Side-chain replacements in a minibinder against a Hyphomicrobiales DNA-binding protein

The target was a DNA-binding protein from Hyphomicrobiales, or possibly one domain of it.

Target sequence: MNTSPNAYTVDAFCDAYGIRRNLAYDEIKAGRLSIRKAGRRTIIRKIDADAWLDNLPVGNKEPAPAEEA

Starting minibinder sequence: SEVDHRLEIVKDILSEPKLSLHNIQIIAAIAEDLKSDLEKLPNTREPYRILKKMEKYAFKIAEKIKKGEDGYGPYVEEVKKYRDKLKEALKNQ

Here is the predicted structure of the unmutated complex.
Amino acid sequence: MNTSPNAYTVDAFCDAYGIRRNLAYDEIKAGRLSIRKAGRRTIIRKIDADAWLDNLPVGNKEPAPAEEA
Amino acid sequence: SEVDHRLEIVKDILSEPKLSLHNIQIIAAIAEDLKSDLEKLPNTREPYRILKKMEKYAFKIAEKIKKGEDGYGPYVEEVKKYRDKLKEALKNQ
């Protein structure tokens, strides 16, 4: 039933969510990506990772259709 | 490089007039990450040693902040020192 982790290290988050570590740390510093600490270890909960993903801006899309009329 | 950018994040945090628990925990997370990276590379004993020192003092700051205690200014200076030393040590990799 569970096919994905409930939590990630920063490195695992980057692999799973398709970003480089530098972006992840920028997002953490900005407060857009939440972290948790388990002792000395830094954890990104899946719920926080998914919330981060949901709040990303919509990227550039296909060019507008050429004028056909 | 990617390591240079993470060390710039550390520098930027240390330059802020108010050091929050959140920001010091970012420094600790970066140190943990860099330790893992260095363990995969040969001939990194010196940068690894410097990094462990930076991490140690970041933990000391975090503990003081969690307890609502002052007096961590000297630890901030140690983090700055070892961050600079680490940047220099990694130039010669």

All structures and changes in binding described here are predictions of a computational model, not experimental observations.

The first step combined I26K and A29L in the binder's second helix, and the variant was far less likely to bind, by the model, than the starting design. Binder I26 had rested against target I28 and K29, while binder A29 had touched target T42 and hydrogen-bonded through its backbone to target Y25. The variant could not be placed reliably on the target and was dropped. A positive charge beside target K29 or extra bulk beside T42 could each have been responsible.

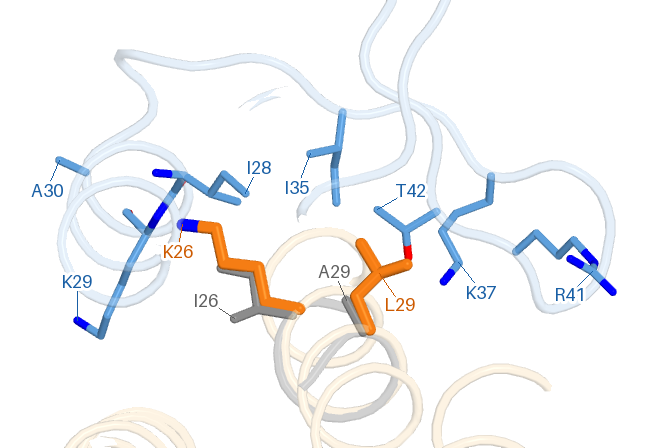
A29L and I26K, laid onto the earlier design's pose, near target I28, K29 and T42, with old side chains in gray, new ones in orange and target residues in blue. These views use one predicted model apiece and draw its polar contacts as dashes; only those that persist from model to model count as bonds in the text.

I26V alone ranked about the same as the starting design, which remained the running best. Valine, one carbon shorter, only grazed target I28 and K29, and binder D33 lost its hydrogen bond to target Y25. The position apparently tolerated a slightly smaller hydrophobic side chain without benefiting from it.

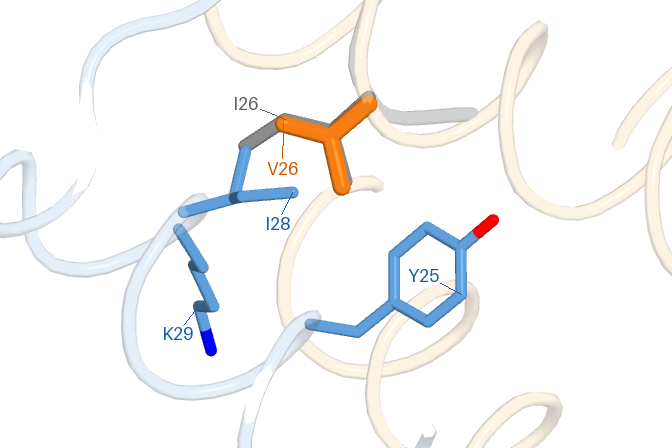
I26V with target Y25, I28 and K29.

The next step, L19K with Q25N, scored above the starting design and became the running best. Binder position 19, in a loop, made no persistent contact with the target as either leucine or lysine. In the second helix, the shorter N25 lay against target K37 just as the glutamine had. These contacts did not explain the gain, and neither replacement was tested alone.

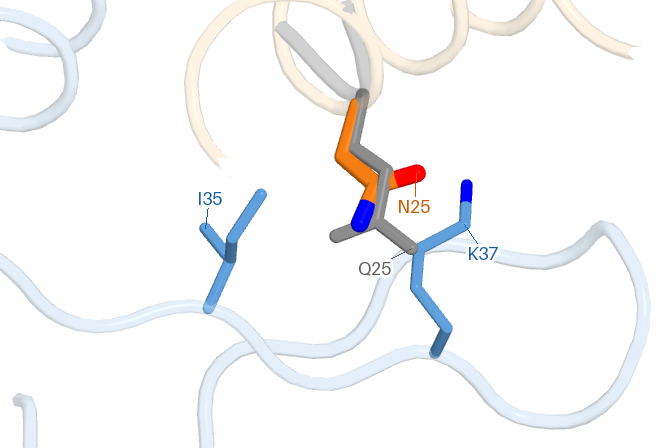
Q25N with target I35 and K37.

H22T with F59D was computed to be strongly unfavorable and was discarded. Binder H22 had touched target I28 and hydrogen-bonded to its backbone, and F59, in the third helix, had leaned on target R40. No dependable binding arrangement emerged for the variant. Threonine may have been too short to reach that backbone, or aspartate a poor substitute for a broad aromatic face.

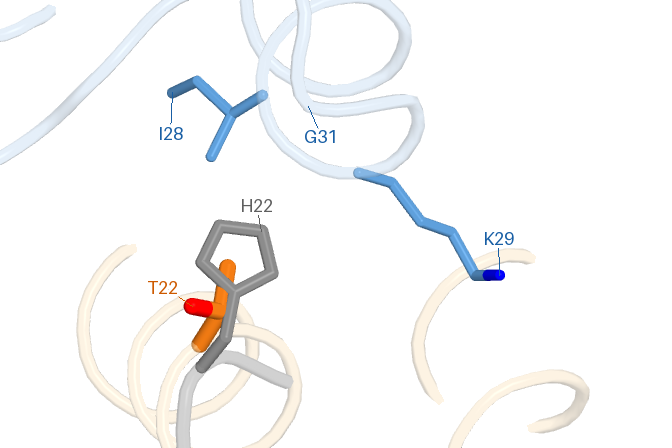
H22T with target I28, K29 and G31.

With I30T, the design was expected to be a much weaker binder than the running best, and the replacement was not kept. Binder I30, in the second helix, had packed against target Y25, whereas the threonine variant had no well-defined position on the target. A smaller, polar side chain was probably ill suited to this hydrophobic site.

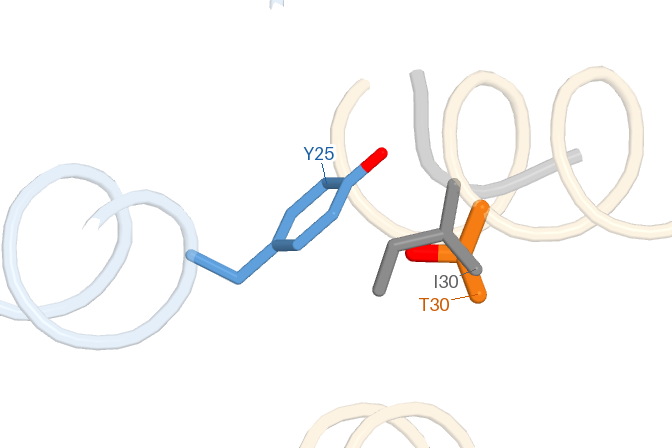
I30T with target Y25.

A29W ranked far worse than the running best and was rejected. The binder's alanine had sat close enough to the target to touch T42 and accept a backbone hydrogen bond from Y25. With tryptophan, the model could not settle on a complex, suggesting that the large ring did not fit where the helix approached so closely.

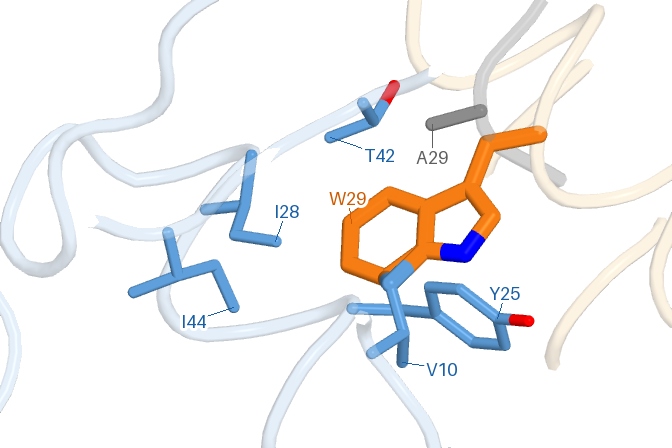
A29W with target V10, Y25, I28, T42 and I44.

The pairing of E2T and A29K scored far below the running best and was also set aside. Binder E2, at the start of the first helix, had formed a salt bridge with target R20 and touched target N22. The variant's placement was uncertain. Threonine removed the charge needed for that bridge, while lysine put a long side chain in the alanine's tight space, and either could have mattered.

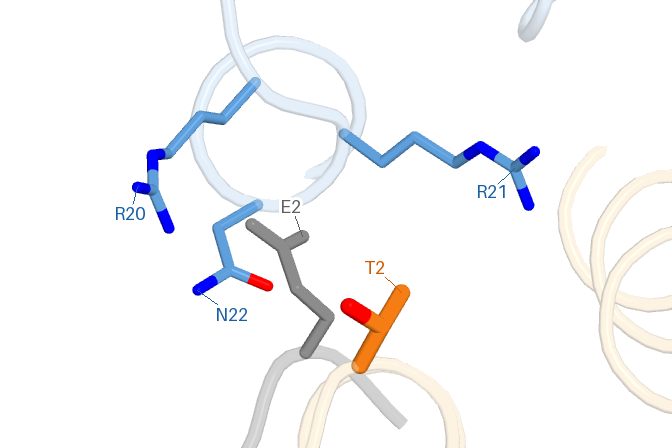
E2T, laid onto the earlier design's pose, with target R20, R21 and N22.

S1T with D84E made the design more likely to bind, by the model, and both were carried into the new running best. At the binder's N-terminus, T1 brushed target N22, where serine had made no lasting contact. Position 84, in the fourth helix, had no stable target contact before or after. So small a contact change offered little explanation, and the gain belonged to the pair.

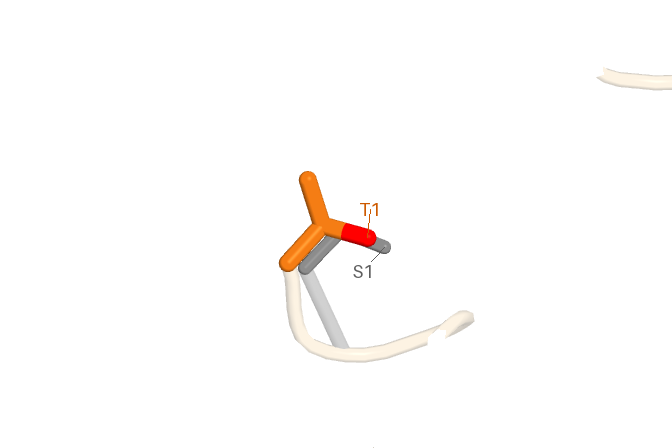
S1T, with no target residue close enough to be drawn.

N25R with D37A was computed to be highly unfavorable, leaving the running best unchanged. Binder N25 had lain against target K37, and binder D37, in the second helix, had formed a salt bridge with target R21. The model found no convincing complex. Both replacements made the binder more positive opposite basic target residues, a plausible cause of the loss.

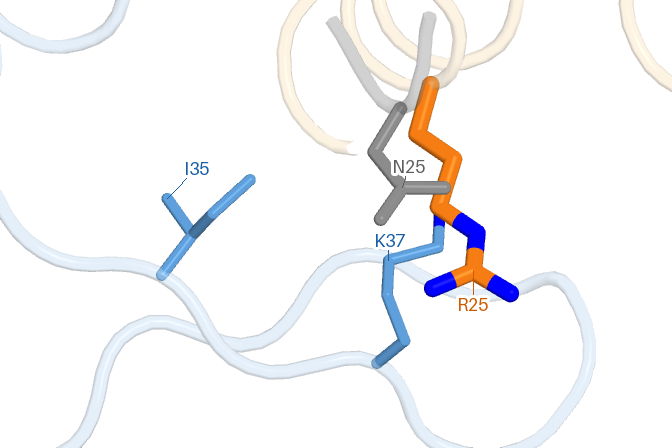
N25R with target I35 and K37.

The I26W variant was expected to be a far weaker binder and was not retained. The isoleucine's packing against target I28 and K29 gave way to an unreliable placement of the whole binder. Since valine had been tolerated and the lysine-containing variant had not, this site seemed to suit compact aliphatic side chains.

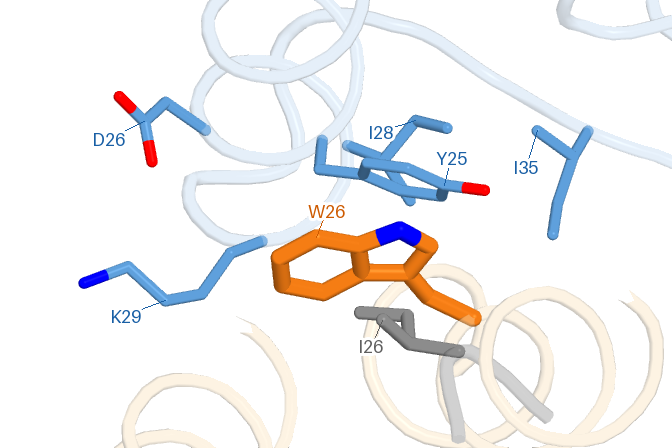
I26W with target Y25, D26, I28, K29 and I35.

E16R with A28I ranked much worse than the running best and was dropped. Binder E16, in a loop, had formed a salt bridge with target K29, and arginine replaced this with neighboring like charges. In the second helix, the new isoleucine only skimmed target K37 and R40, much as alanine had skimmed K37. Binder D12 gained a salt bridge with target K29, but binder I13 lost contact with that lysine, binder E32 lost its salt bridge with target R41, and binder D33 came near the like-charged target D11. The charge reversal was a likely contributor, though it was not isolated.

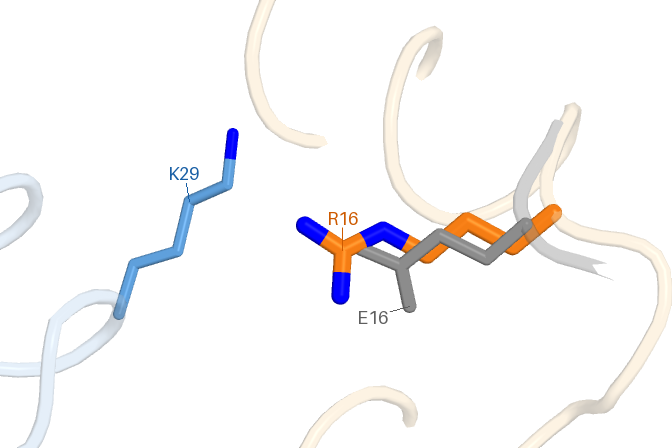
E16R with target K29.

I30Y left the design far less likely to bind, by the model, and was rejected. In place of the isoleucine's contact with target Y25, there was no trustworthy complex to examine. The ring's size or its polar hydroxyl could have been at fault, which this step alone could not distinguish.

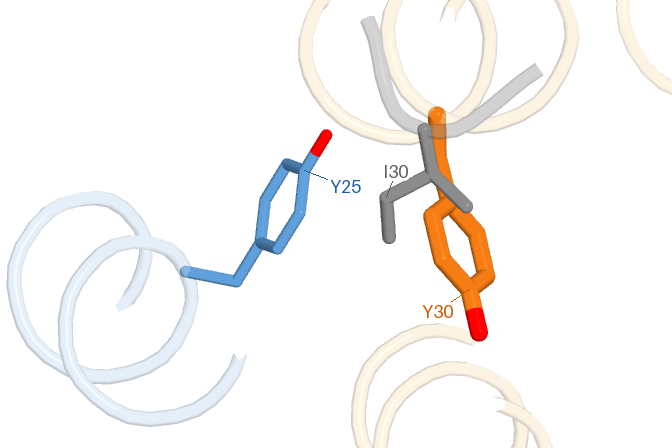
I30Y with target Y25.

D33E, in the second helix, scored well below the running best and was not adopted. Like the aspartate, glutamate packed against target R21 and Y25, with a salt bridge to the former and a hydrogen bond to the latter. Binder R6 also gained contact with target R21. However, the longer side chain brought its negative charge close to target D11, and repulsion there may have outweighed the preserved interactions.

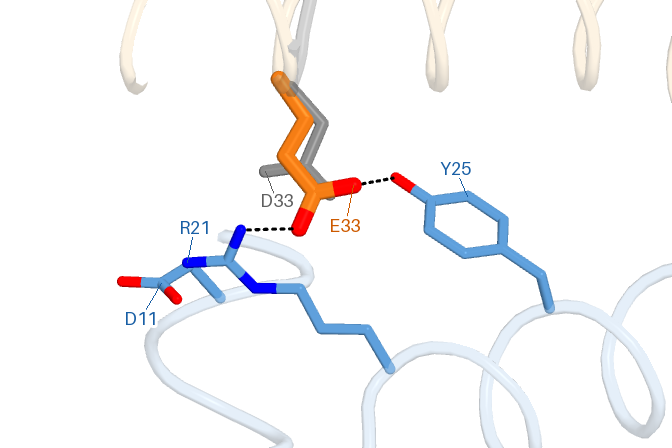
D33E with target D11, R21 and Y25.

A28Y with A29I was computed to be very unfavorable and was abandoned. Binder A28 had made only marginal contact with target K37, while A29 had nestled against target Y25 and T42. The variant lacked a reliable binding arrangement. Crowding at position 29 would fit the leucine, tryptophan and lysine results, although the tyrosine may have contributed.

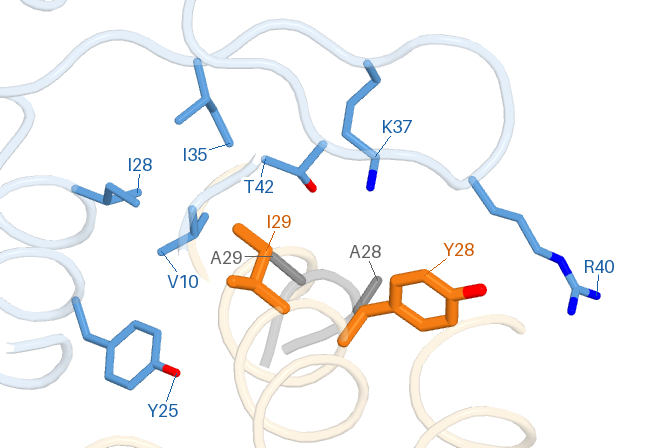
A29I and A28Y with nearby target residues, including Y25, I28, K37 and T42.

Combining I30V and D37Y gave a design that ranked far worse, so the running best stood. Valine shortened the side chain that had met target Y25, and tyrosine removed the charge that had paired with target R21. The model could not position this variant with confidence, and the two effects could not be separated.

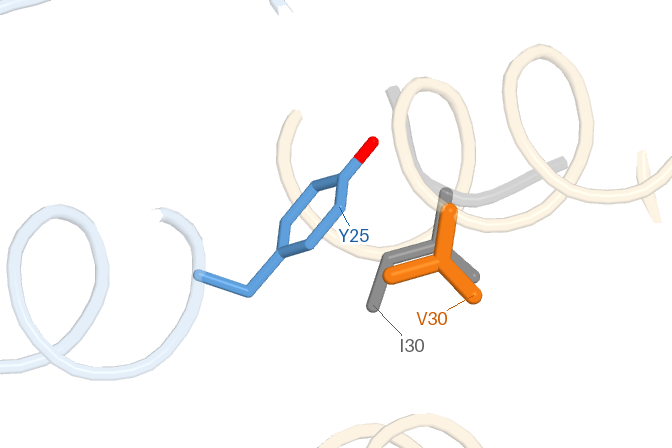
I30V with target Y25.

I30F was expected to give a stronger binder and became the running best. Phenylalanine touched target Y25 only lightly, where isoleucine had packed against it. Binder R6 gained contact with target R21, and binder E2 stopped packing against target N22. Direct contacts therefore did not account for the improvement. Taken with the threonine, valine and tyrosine variants, the result suggested that position 30 needed a sizable, wholly nonpolar side chain, perhaps to support the binder's own helices. Tyrosine's difficulty then appeared to be its hydroxyl rather than its ring.

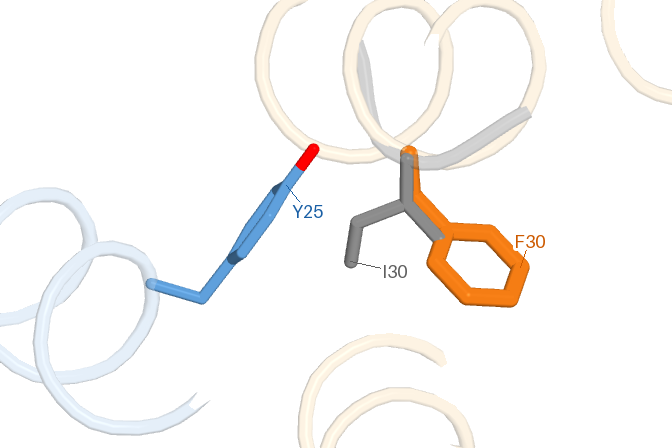
I30F with target Y25.

E32G scored far below the running best and was discarded. Binder E32, in the second helix, had packed against target R41, formed a salt bridge with it, and hydrogen-bonded to both the backbone and side chain of target T42. With glycine, no dependable complex was predicted. Losing this attachment to the target's strand was the likely cause, possibly compounded by glycine's tendency to destabilize helices.

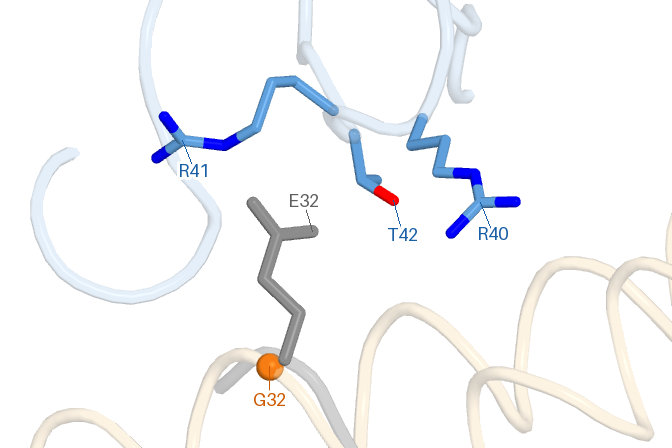
E32G, laid onto the earlier design's pose, with target R40, R41 and T42.

H5F with D33S was much less likely to bind, by the model, and was not carried forward. Binder H5, in the first helix, had touched target N22 and D26 and hydrogen-bonded to D26. Binder D33 had contacted target V10, paired with R21 and hydrogen-bonded to Y25. The variant's placement was unresolved. Phenylalanine could not supply the histidine's hydrogen bond, nor serine the salt bridge, so either loss may have counted.

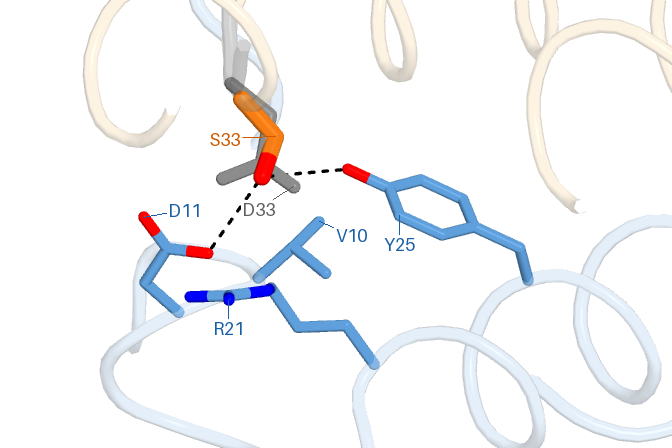
D33S with target V10, D11, R21 and Y25.

The overall best design carried S1T, L19K, Q25N, I30F and D84E. It ranked far better than the starting design, and its interface was predicted with confidence.

Final minibinder sequence: TEVDHRLEIVKDILSEPKKSLHNINIIAAFAEDLKSDLEKLPNTREPYRILKKMEKYAFKIAEKIKKGEDGYGPYVEEVKKYREKLKEALKNQ

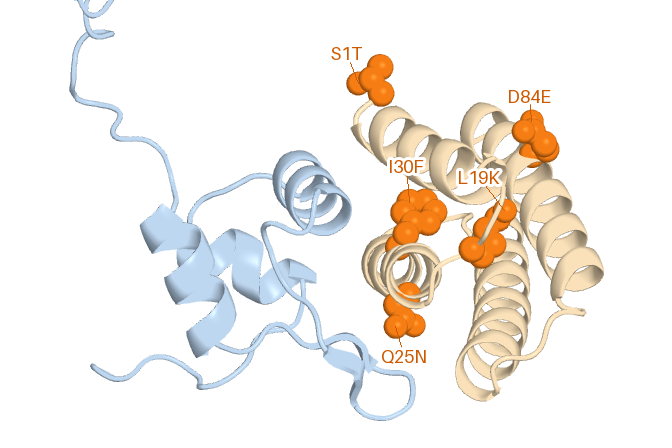
The whole final complex, with the target in pale blue, the binder in pale orange and side chains that differ from the start as orange spheres.

For this target, the predictions favored a binder whose first two helices covered target Y25, I28 and K29 with nonpolar side chains, bordered by acidic residues facing the target's arginines and lysines. Binder position 26 suited isoleucine or valine, position 29 fared best as alanine, and position 30 preferred phenylalanine, followed by isoleucine. Binder I9 and I13 added hydrophobic contact but were never varied.

Among the polar positions, the predictions favored glutamate at binder 32 for target R41 and T42, and aspartate at binder 33, which reached target R21 and Y25 while staying clear of D11. Evidence from paired replacements only also supported keeping binder E16 opposite target K29, D37 opposite target R21, the hydrogen-bonding H5 and H22, and F59 against target R40. The changes to avoid, by the model, were added bulk at binder 26 or 29, a hydroxyl at 30, loss of the side chain at 32, a longer acid at 33 and, less certainly, new positive charge facing the target's basic residues.